# Nanobody changes against a Paenibacillus acyl carrier protein

The surface that this nanobody covers on the Paenibacillus acyl carrier protein is mostly helical, with a contribution from adjoining loops. It combines a patch of aliphatic and aromatic side chains with several acidic ones. The structures and binding effects described here are computed predictions, presumably reasonable guesses, and none of them is a measurement.

Target sequence: MDQHAMRLKILSNLQEILEISDDIMPDENLEAIGLNSLKSIILIVKLEEGFEVTFNDEELLFENFSTINRIIQSLQSTSI

Starting nanobody: EVQLVESGGGLVQAGGSLRLSCVASGILSSNNAIAWYRQPPGNERDWVATIYKSVLTYADSVKGRFTVSRDNAKNTLYLQMNSLEPEDTATYYCWDIKNDIWGQGTLVTVSS

A model of the two together, with the target as the first chain:
């Protein structure tokens, strides 16, 4: 899956979780727009299901999910 | 298919402790993200804590007083509640995030 397709899928998950329809810039701080620790766990569960990956304990740092760009990096490192 | 059943609620004096259980009908593993919520009388459900693998997160109002743990051999998640306050009075629910399944709830009443 290319990065554009990954971005769109991640965006859709975030829009659902944050209950917004706005676009999100890839480097925008997600915590600042409402992604708290609970919602971060919900996001991680949705990402694992949607991308058919499993994050290990070292990857489950909230910093790794702080922006769309970082989420893409986390997904690319796990899928290898 | 997971069904969740909470238990361990009851009446307790302020400053006391209770341990709630959430028993799952399927195998409860580190891959199941489970959250505790509570609904005070006449109010909305409030998030309390979440466990997923080694990640434990808590609402600010319960940090240092509440602890989540799990026993996979018993398919059970625990919520240890210490230093209880009257404001902790609520029906407590567990929620399986992936499967979107809630338990029936267990009532905790903290009296002064």
């Amino acid at each position: 899956m290319d990065q554009h397709a990954m971005r769109l899928k991640i965006l859709s998950n975030l829009q659902e979780i944050l209950e917004i329809s706005d676009d999100i810039m890839p480097d925008e701080n997600l915590e600042a727009i409402g992604l708290n620790s609970l919602k971060s766990i919900i996001l991680i569960v949705k990402l694992e299901e949607g991308f058919e990956v499993t994050f290990n304990d070292e990857e489950l740092l909230f910093e790794n999910f702080s922006t769309i760009n970082r989420i893409i990096q986390s997904l690319q490192s796990t899928s290898i | 298919e997971v069904q969740l059943v909470e238990s361990g609620g009851g009446l307790v004096q302020a400053g006391g402790s209770l341990r709630l259980s959430c028993v799952a009908s399927g195998i409860l593993s580190s891959n199941n993200a489970i959250a505790w919520y509570r609904q005070p009388p006449g109010n909305e459900r409030d998030w309390v804590a979440t466990i997923y693998k080694s990640v434990l997160t808590y609402a600010d109002s319960v940090k240092g007083r509440f602890t989540v743990s799990r026993d996979n051999a018993k398919n059970t998640l625990y919520l240890q509640m210490n230093s209880l306050e009257p404001e902790d009075t609520a029906t407590y629910y567990c929620w399986d995030i992936k499967n979107d399944i809630w338990g029936q709830g267990t009532l905790v009443t903290v009296s002064s």

In the starting model, CDR2 supplies most of the interface. Binder Y52 lies against target I41, I44, E48 and L60 and hydrogen-bonds to E48. Binder K53 forms a salt bridge with the same glutamate, hydrogen-bonds to the backbone of target F55 and leans on target L60. Binder T50, V55 and T57 together cover target S37, I41, L60 and F62, while binder S54 hydrogen-bonds to target D57. Outside CDR2, framework W47 meets target L38, and CDR3 places W95 and I97 on target I42 and K98 on target V45.

Each mutant is made from, and compared with, the best design so far, called the parent.

## T57F

After T57F, the predicted affinity for the target is much lower. In the parent, this CDR2 threonine rests on target S37 and F62. The mutant cannot be placed reliably on the target, so there are no new contacts to read. A phenyl ring might seem a natural partner for target F62, but it is probably too bulky for this spot. The starting design remains the parent.

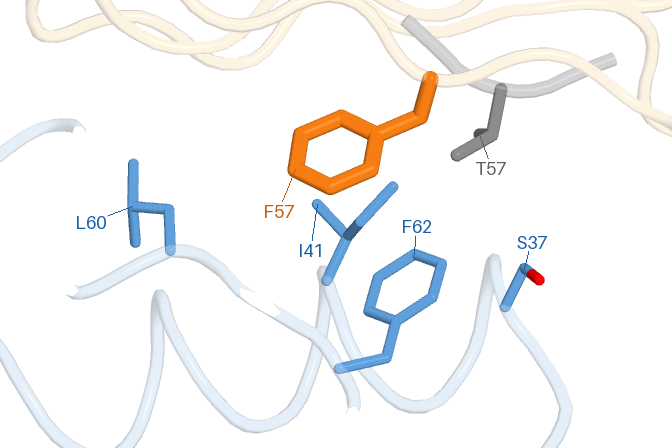
T57F beside target S37, I41, L60 and F62, with the old side chain gray, the new one orange and the target's residues blue. Each close-up shows one of several predicted models, with close polar atoms joined by dashes; only those that persist from model to model count as bonds in the text.

## V55L/T57P

The modelled interaction between the target and the V55L/T57P mutant benefits. Binder L55 touches target I41, L60 and F62, as valine does, and its extra carbon may fill that hydrophobic patch more fully. Binder P57 keeps the threonine's contacts with target S37 and F62 and adds I41, offering a compact nonpolar ring that may also stiffen the end of CDR2. The gain comes despite the loss of the hydrogen bond from binder S54 to target D57. This mutant does not separate the two changes, and both are carried forward.

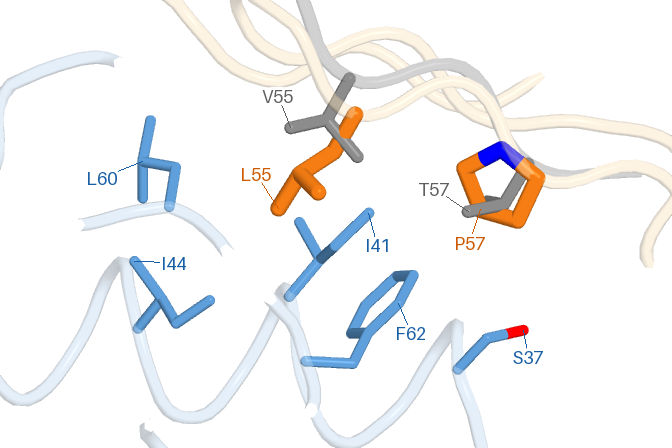
V55L/T57P among target S37, I41, I44, L60 and F62.

## T50E/Y52F

Applied to the parent, T50E/Y52F is predicted to disfavor binding strongly. Binder T50 normally sits on target I41, and binder Y52 covers target I41 and I44 while hydrogen-bonding to E48. No dependable binding geometry emerges for the mutant. Glutamate would put a negative charge against a hydrophobic residue on an already acidic surface, and phenylalanine lacks the hydroxyl needed for the hydrogen bond. Either CDR2 change could be responsible, and both are dropped.

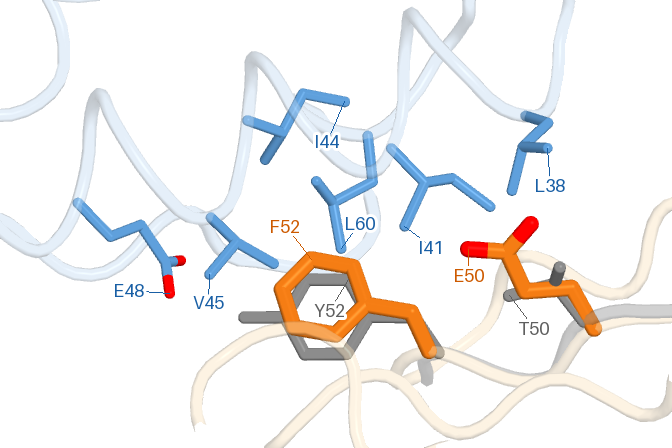
T50E/Y52F with target L38, I41, I44, V45, E48 and L60.

## L55F

After L55F, the computed affinity is much lower. The new CDR2 ring retains leucine's contacts with target I41, L60 and F62 and extends to I44 and L61. However, binder Y52 no longer lies against target I44 or E48. The ring seems to gain its reach at the tyrosine's expense, so touching more of the target need not mean a better fit. Leucine stays.

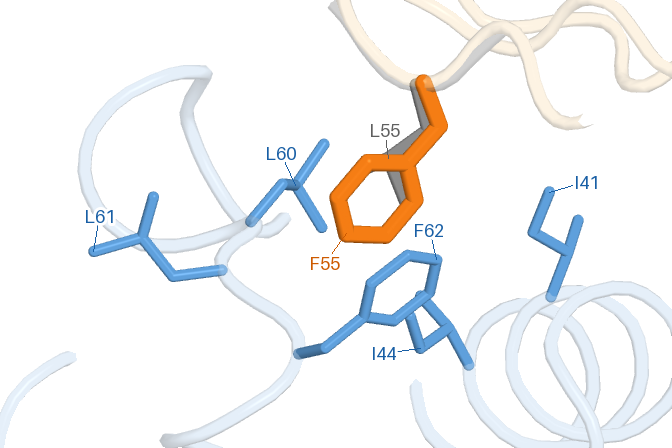
L55F against target I41, I44, L60, L61 and F62.

## Y52R

The predicted interaction between the target and the Y52R mutant suffers badly. The CDR2 arginine forms a salt bridge with target E48 but gives up the tyrosine's packing on target I41 and I44. Binder K53 also loses its own bridge to that glutamate. One ion pair thus replaces another while hydrophobic contact disappears, which likely explains the decline. The parent is unchanged.

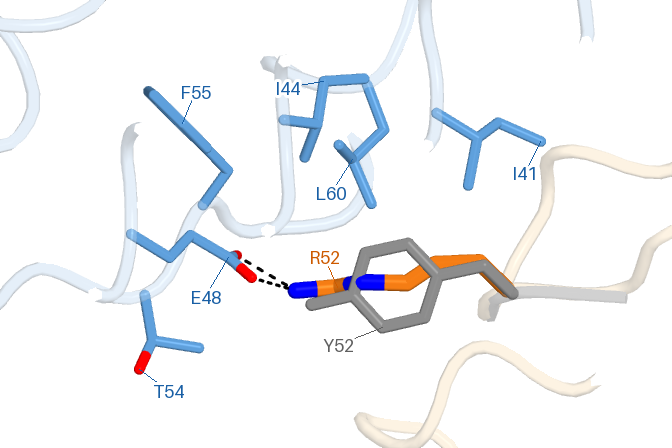
Y52R near target I41, I44, E48, F55 and L60.

## S54K/K98R

Applied to the parent, S54K/K98R favors binding in the prediction. In CDR2, S54 only grazes target D57 and L60, whereas K54 lies along D57 and hydrogen-bonds to its backbone. In CDR3, R98 keeps the lysine's contact with target V45 and adds salt bridges to target E48 and E49, although binder K53 loses its bridge to E48. Long basic side chains plausibly suit these acidic borders, and arginine's broad guanidinium group can span neighboring carboxylates. Both changes enter the parent, with their separate contributions unresolved by this mutant.

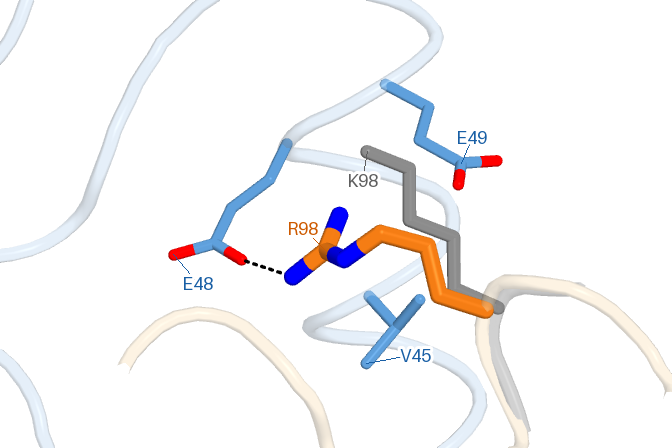
K98R facing target V45, E48 and E49.

## N31D

After N31D, the expected affinity is about the same. This CDR1 asparagine just brushes target T54, and the aspartate makes no lasting contact. The position appears too peripheral for the added charge to matter. The parent keeps N31.

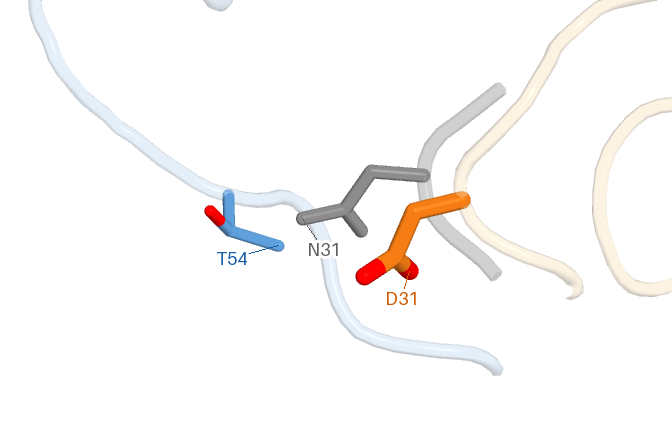
N31D near target T54.

## Y52R/L55M

The computed interaction with the Y52R/L55M mutant suffers heavily. Binder R52 again trades the tyrosine's hydrophobic contacts for a salt bridge with target E48, and this time binder R98 loses its bridge there. Binder M55 keeps leucine's partners and also reaches target I44 and L61, while binder K53 gains a salt bridge with target D57. These additions evidently do not compensate. The result resembles Y52R alone and leaves methionine's own effect unknown. Neither change is kept.

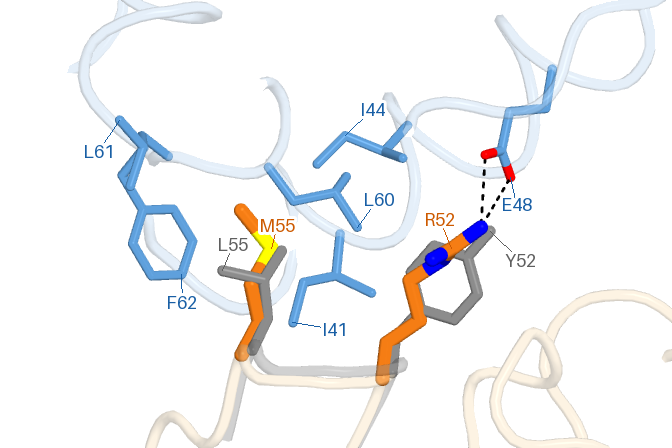
Y52R/L55M with target I41, I44, E48, L60, L61 and F62.

## L56I

Applied to the parent, L56I is roughly binding-neutral in the model. Although this CDR2 position lies between binder L55 and P57, neither leucine nor isoleucine holds a contact with the target. A conservative swap in an unengaged side chain presumably has little to alter. Binder L56 is retained.

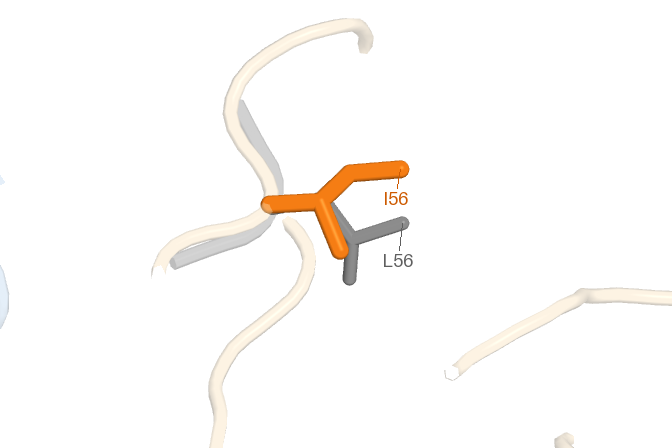
L56I, with no target residue close enough to be drawn.

## K53N/L55V

After K53N/L55V, the predicted affinity is much lower. Binder N53 still touches target L60 but lacks the lysine's hydrogen bond to the backbone of target F55. Binder V55 keeps target F62 and lets go of I41 and L60. Nearby, binder K54 exchanges its hydrogen bond to the backbone of target D57 for a salt bridge with that residue. Both new CDR2 side chains are shorter than those they replace, so lost reach is a reasonable explanation. The pair is discarded.

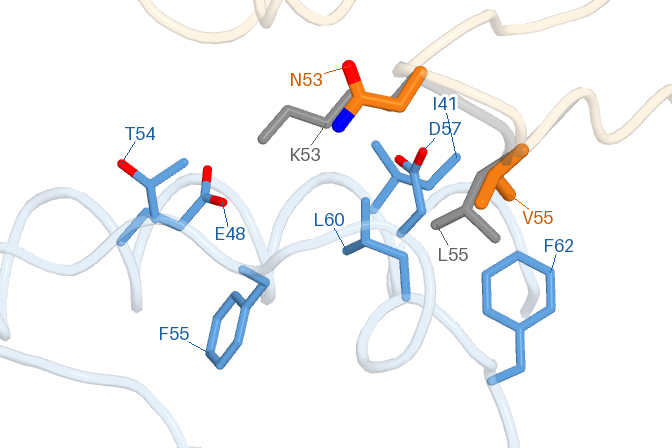
K53N/L55V beside target I41, E48, F55, D57, L60 and F62.

## L55V

The modelled interaction between the target and the L55V mutant suffers. Valine holds on to target L60 and F62 but no longer reaches I41. In addition, binder Y52 slips off target I44, and binder K54 loses its hydrogen bond to the backbone of target D57. This lone reversion supports leucine as the better fit in the current parent, where it stays. The drop is milder than with K53N/L55V, suggesting that K53N carries a cost of its own.

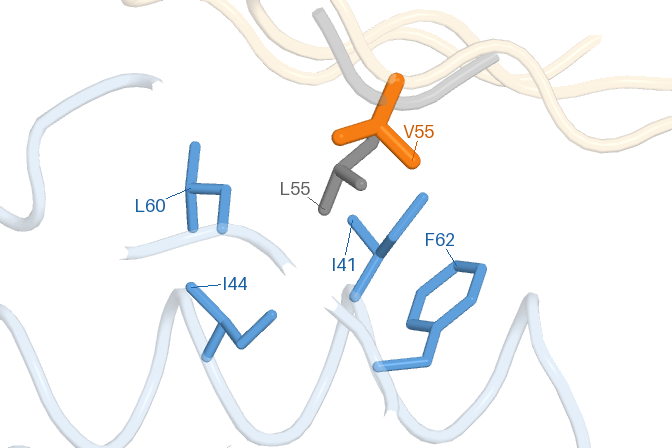
L55V against target I41, I44, L60 and F62.

## K54S/L55T

Applied to the parent, K54S/L55T is expected to disfavor binding strongly. Binder S54 still engages target D57 through hydrogen bonds. Binder T55, however, retains only target F62 from leucine's patch, and binder Y52 loses target I44. Threonine is as short as valine and more polar, which probably suits target I41 and L60 poorly, though the serine's share is not isolated here. The parent stands.

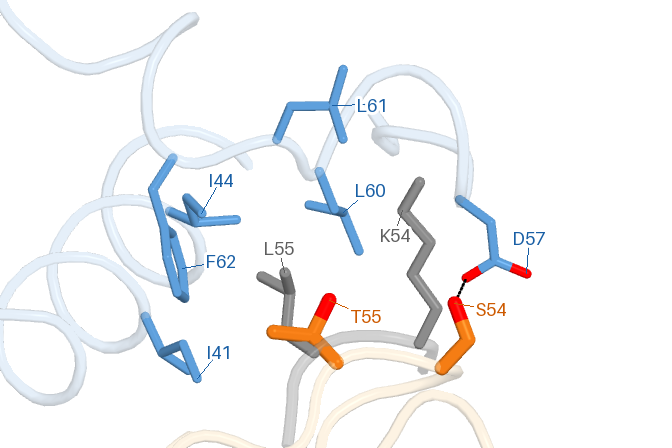
K54S/L55T with target I41, I44, D57, L60 and F62.

## L28G

After L28G, the computed affinity is higher. Neither leucine nor glycine at this CDR1 position makes a persistent contact with the target. Elsewhere, binder Y52 loses its contact with target I41, and binder R98 loses its salt bridge with target E48. The contacts do not explain the gain. Glycine allows backbone angles that other residues resist and might let CDR1 settle differently, but that is conjecture. L28G is carried forward.

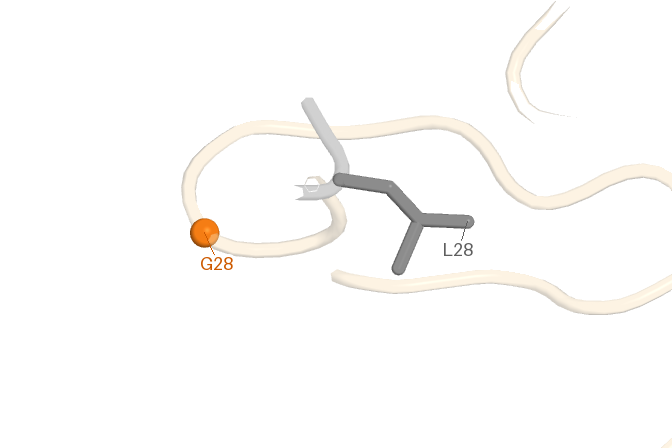
L28G with the old binder laid onto the new pose and no target residue near enough to draw.

## P57Y

The predicted interaction with the P57Y mutant suffers. Tyrosine keeps the proline's contacts with target S37 and I41 but loses F62, and binder L55 comes away from target F62 as well. Binder K54 picks up a contact with target L60, apparently too little to make up the difference. Together with T57F, this suggests that a large aromatic ring fits poorly at this end of CDR2. Proline is kept.

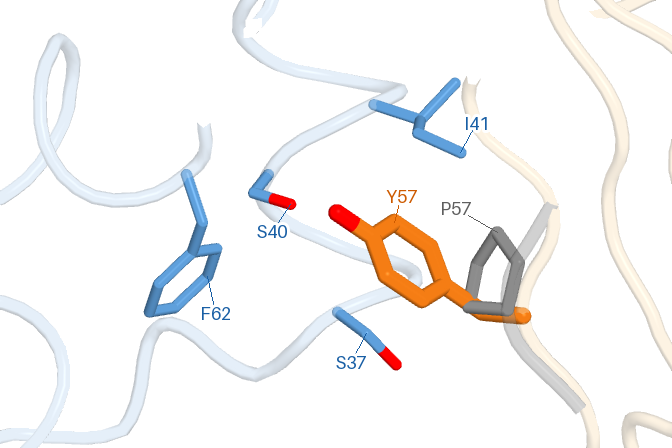
P57Y beside target S37, S40, I41 and F62.

## K54S

Applied to the parent, K54S is predicted to be about binding-neutral. Lysine and serine both rest against target D57, so this CDR2 position seems to need neither the length nor the charge. That points to K98R as the likelier source of the gain from S54K/K98R, although the parent has since acquired L28G. With no advantage to the reversion, binder K54 remains.

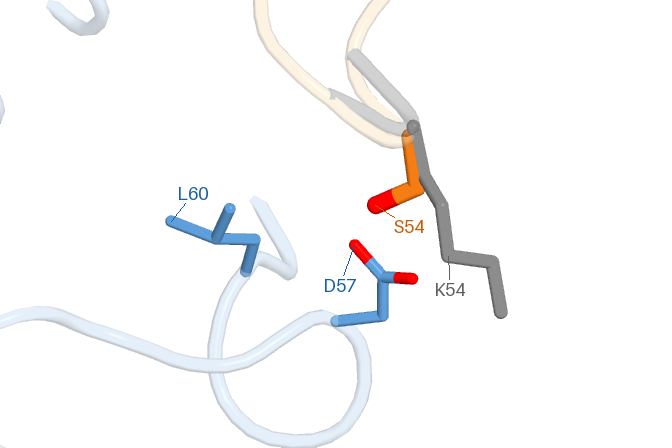
K54S next to target D57 and L60.

## Y52R/L55V

After Y52R/L55V, the expected affinity is much lower. In the parent, binder Y52 lies on target I44 and hydrogen-bonds to E48, while binder L55 covers target I41, L60 and F62. The mutant finds no trustworthy placement on the target. Each change is unfavorable alone in an earlier parent, and together they probably remove too much of CDR2's packing. Neither is adopted.

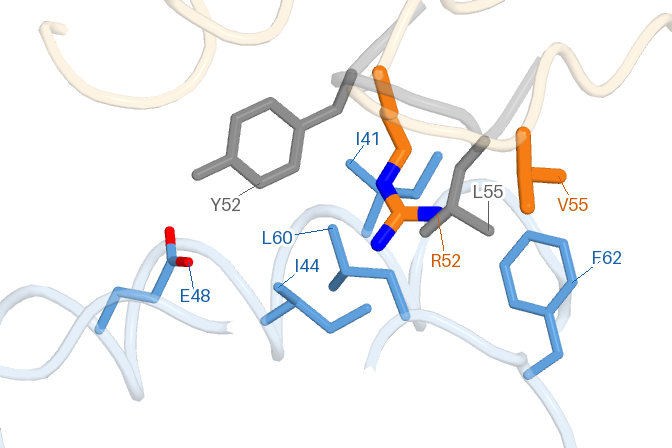
Y52R/L55V laid onto the earlier design's pose, with target I41, I44, E48, L60 and F62.

## Y52S/L55H

The modelled interaction between the target and the Y52S/L55H mutant suffers severely. The same CDR2 contacts are at stake, and the mutant's position on the target is again too uncertain to interpret. Serine is probably too short to span target I44 and E48 as tyrosine does, and histidine would bring a polar ring to the patch formed by target I41, L60 and F62. The two effects cannot be separated, and the parent is retained.

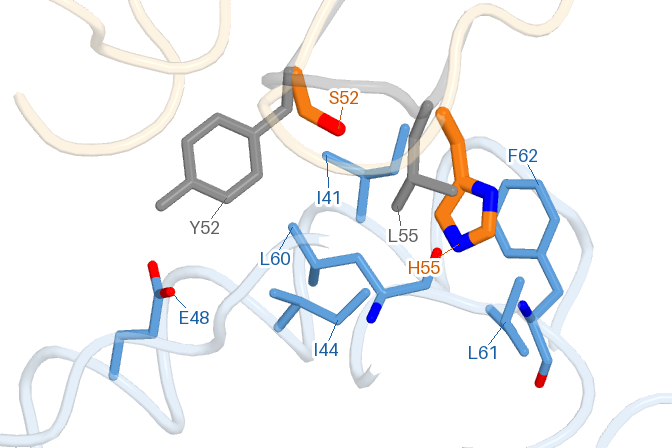
Y52S/L55H laid onto the earlier design's pose, with target I41, I44, E48, L60, L61 and F62.

## L28G/S54K/V55L/T57P/K98R

The best design overall carries L28G/S54K/V55L/T57P/K98R. It is predicted to bind far better than the starting nanobody, and its interface is modelled with confidence.

Final nanobody: EVQLVESGGGLVQAGGSLRLSCVASGIGSSNNAIAWYRQPPGNERDWVATIYKKLLPYADSVKGRFTVSRDNAKNTLYLQMNSLEPEDTATYYCWDIRNDIWGQGTLVTVSS

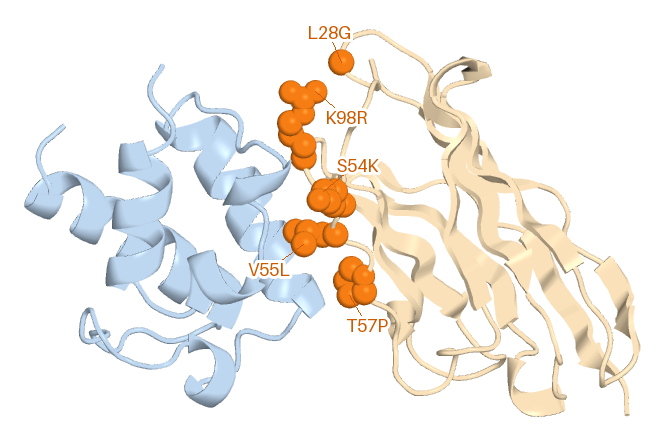
The whole final complex, with the target pale blue, the binder pale orange and the side chains that differ from the start shown as orange spheres.

## What this target wants from a binder

The predictions favor a CDR2 that fits the target's hydrophobic patch closely. At binder position 52 they favor tyrosine, which combines packing on target I44 with a hydrogen bond to target E48. At position 55 they favor leucine, a medium-sized aliphatic side chain spanning target I41, L60 and F62. Position 57 appears to need something compact, such as proline, and position 53 a lysine long enough to reach the backbone of target F55.

Around this core, binder W47, T50, W95 and I97 cover target L38, I41, I42 and V45, though none is tested alone. Arginine at binder position 98 seems useful beside target V45 and the nearby glutamates, but its salt bridges do not persist in the final model. Glycine at position 28 is favored for reasons the contacts do not reveal, while positions 31, 54 and 56 tolerate the swaps tried.

The predictions argue against large aromatics at binder positions 55 and 57, against shortening L55, and against trading Y52 for an arginine salt bridge. Polar residues at position 55 and glutamate at position 50 also look unpromising, although they appear only in paired changes. Acidic as this surface is, positive charge seems worth adding only where the hydrophobic fit is preserved.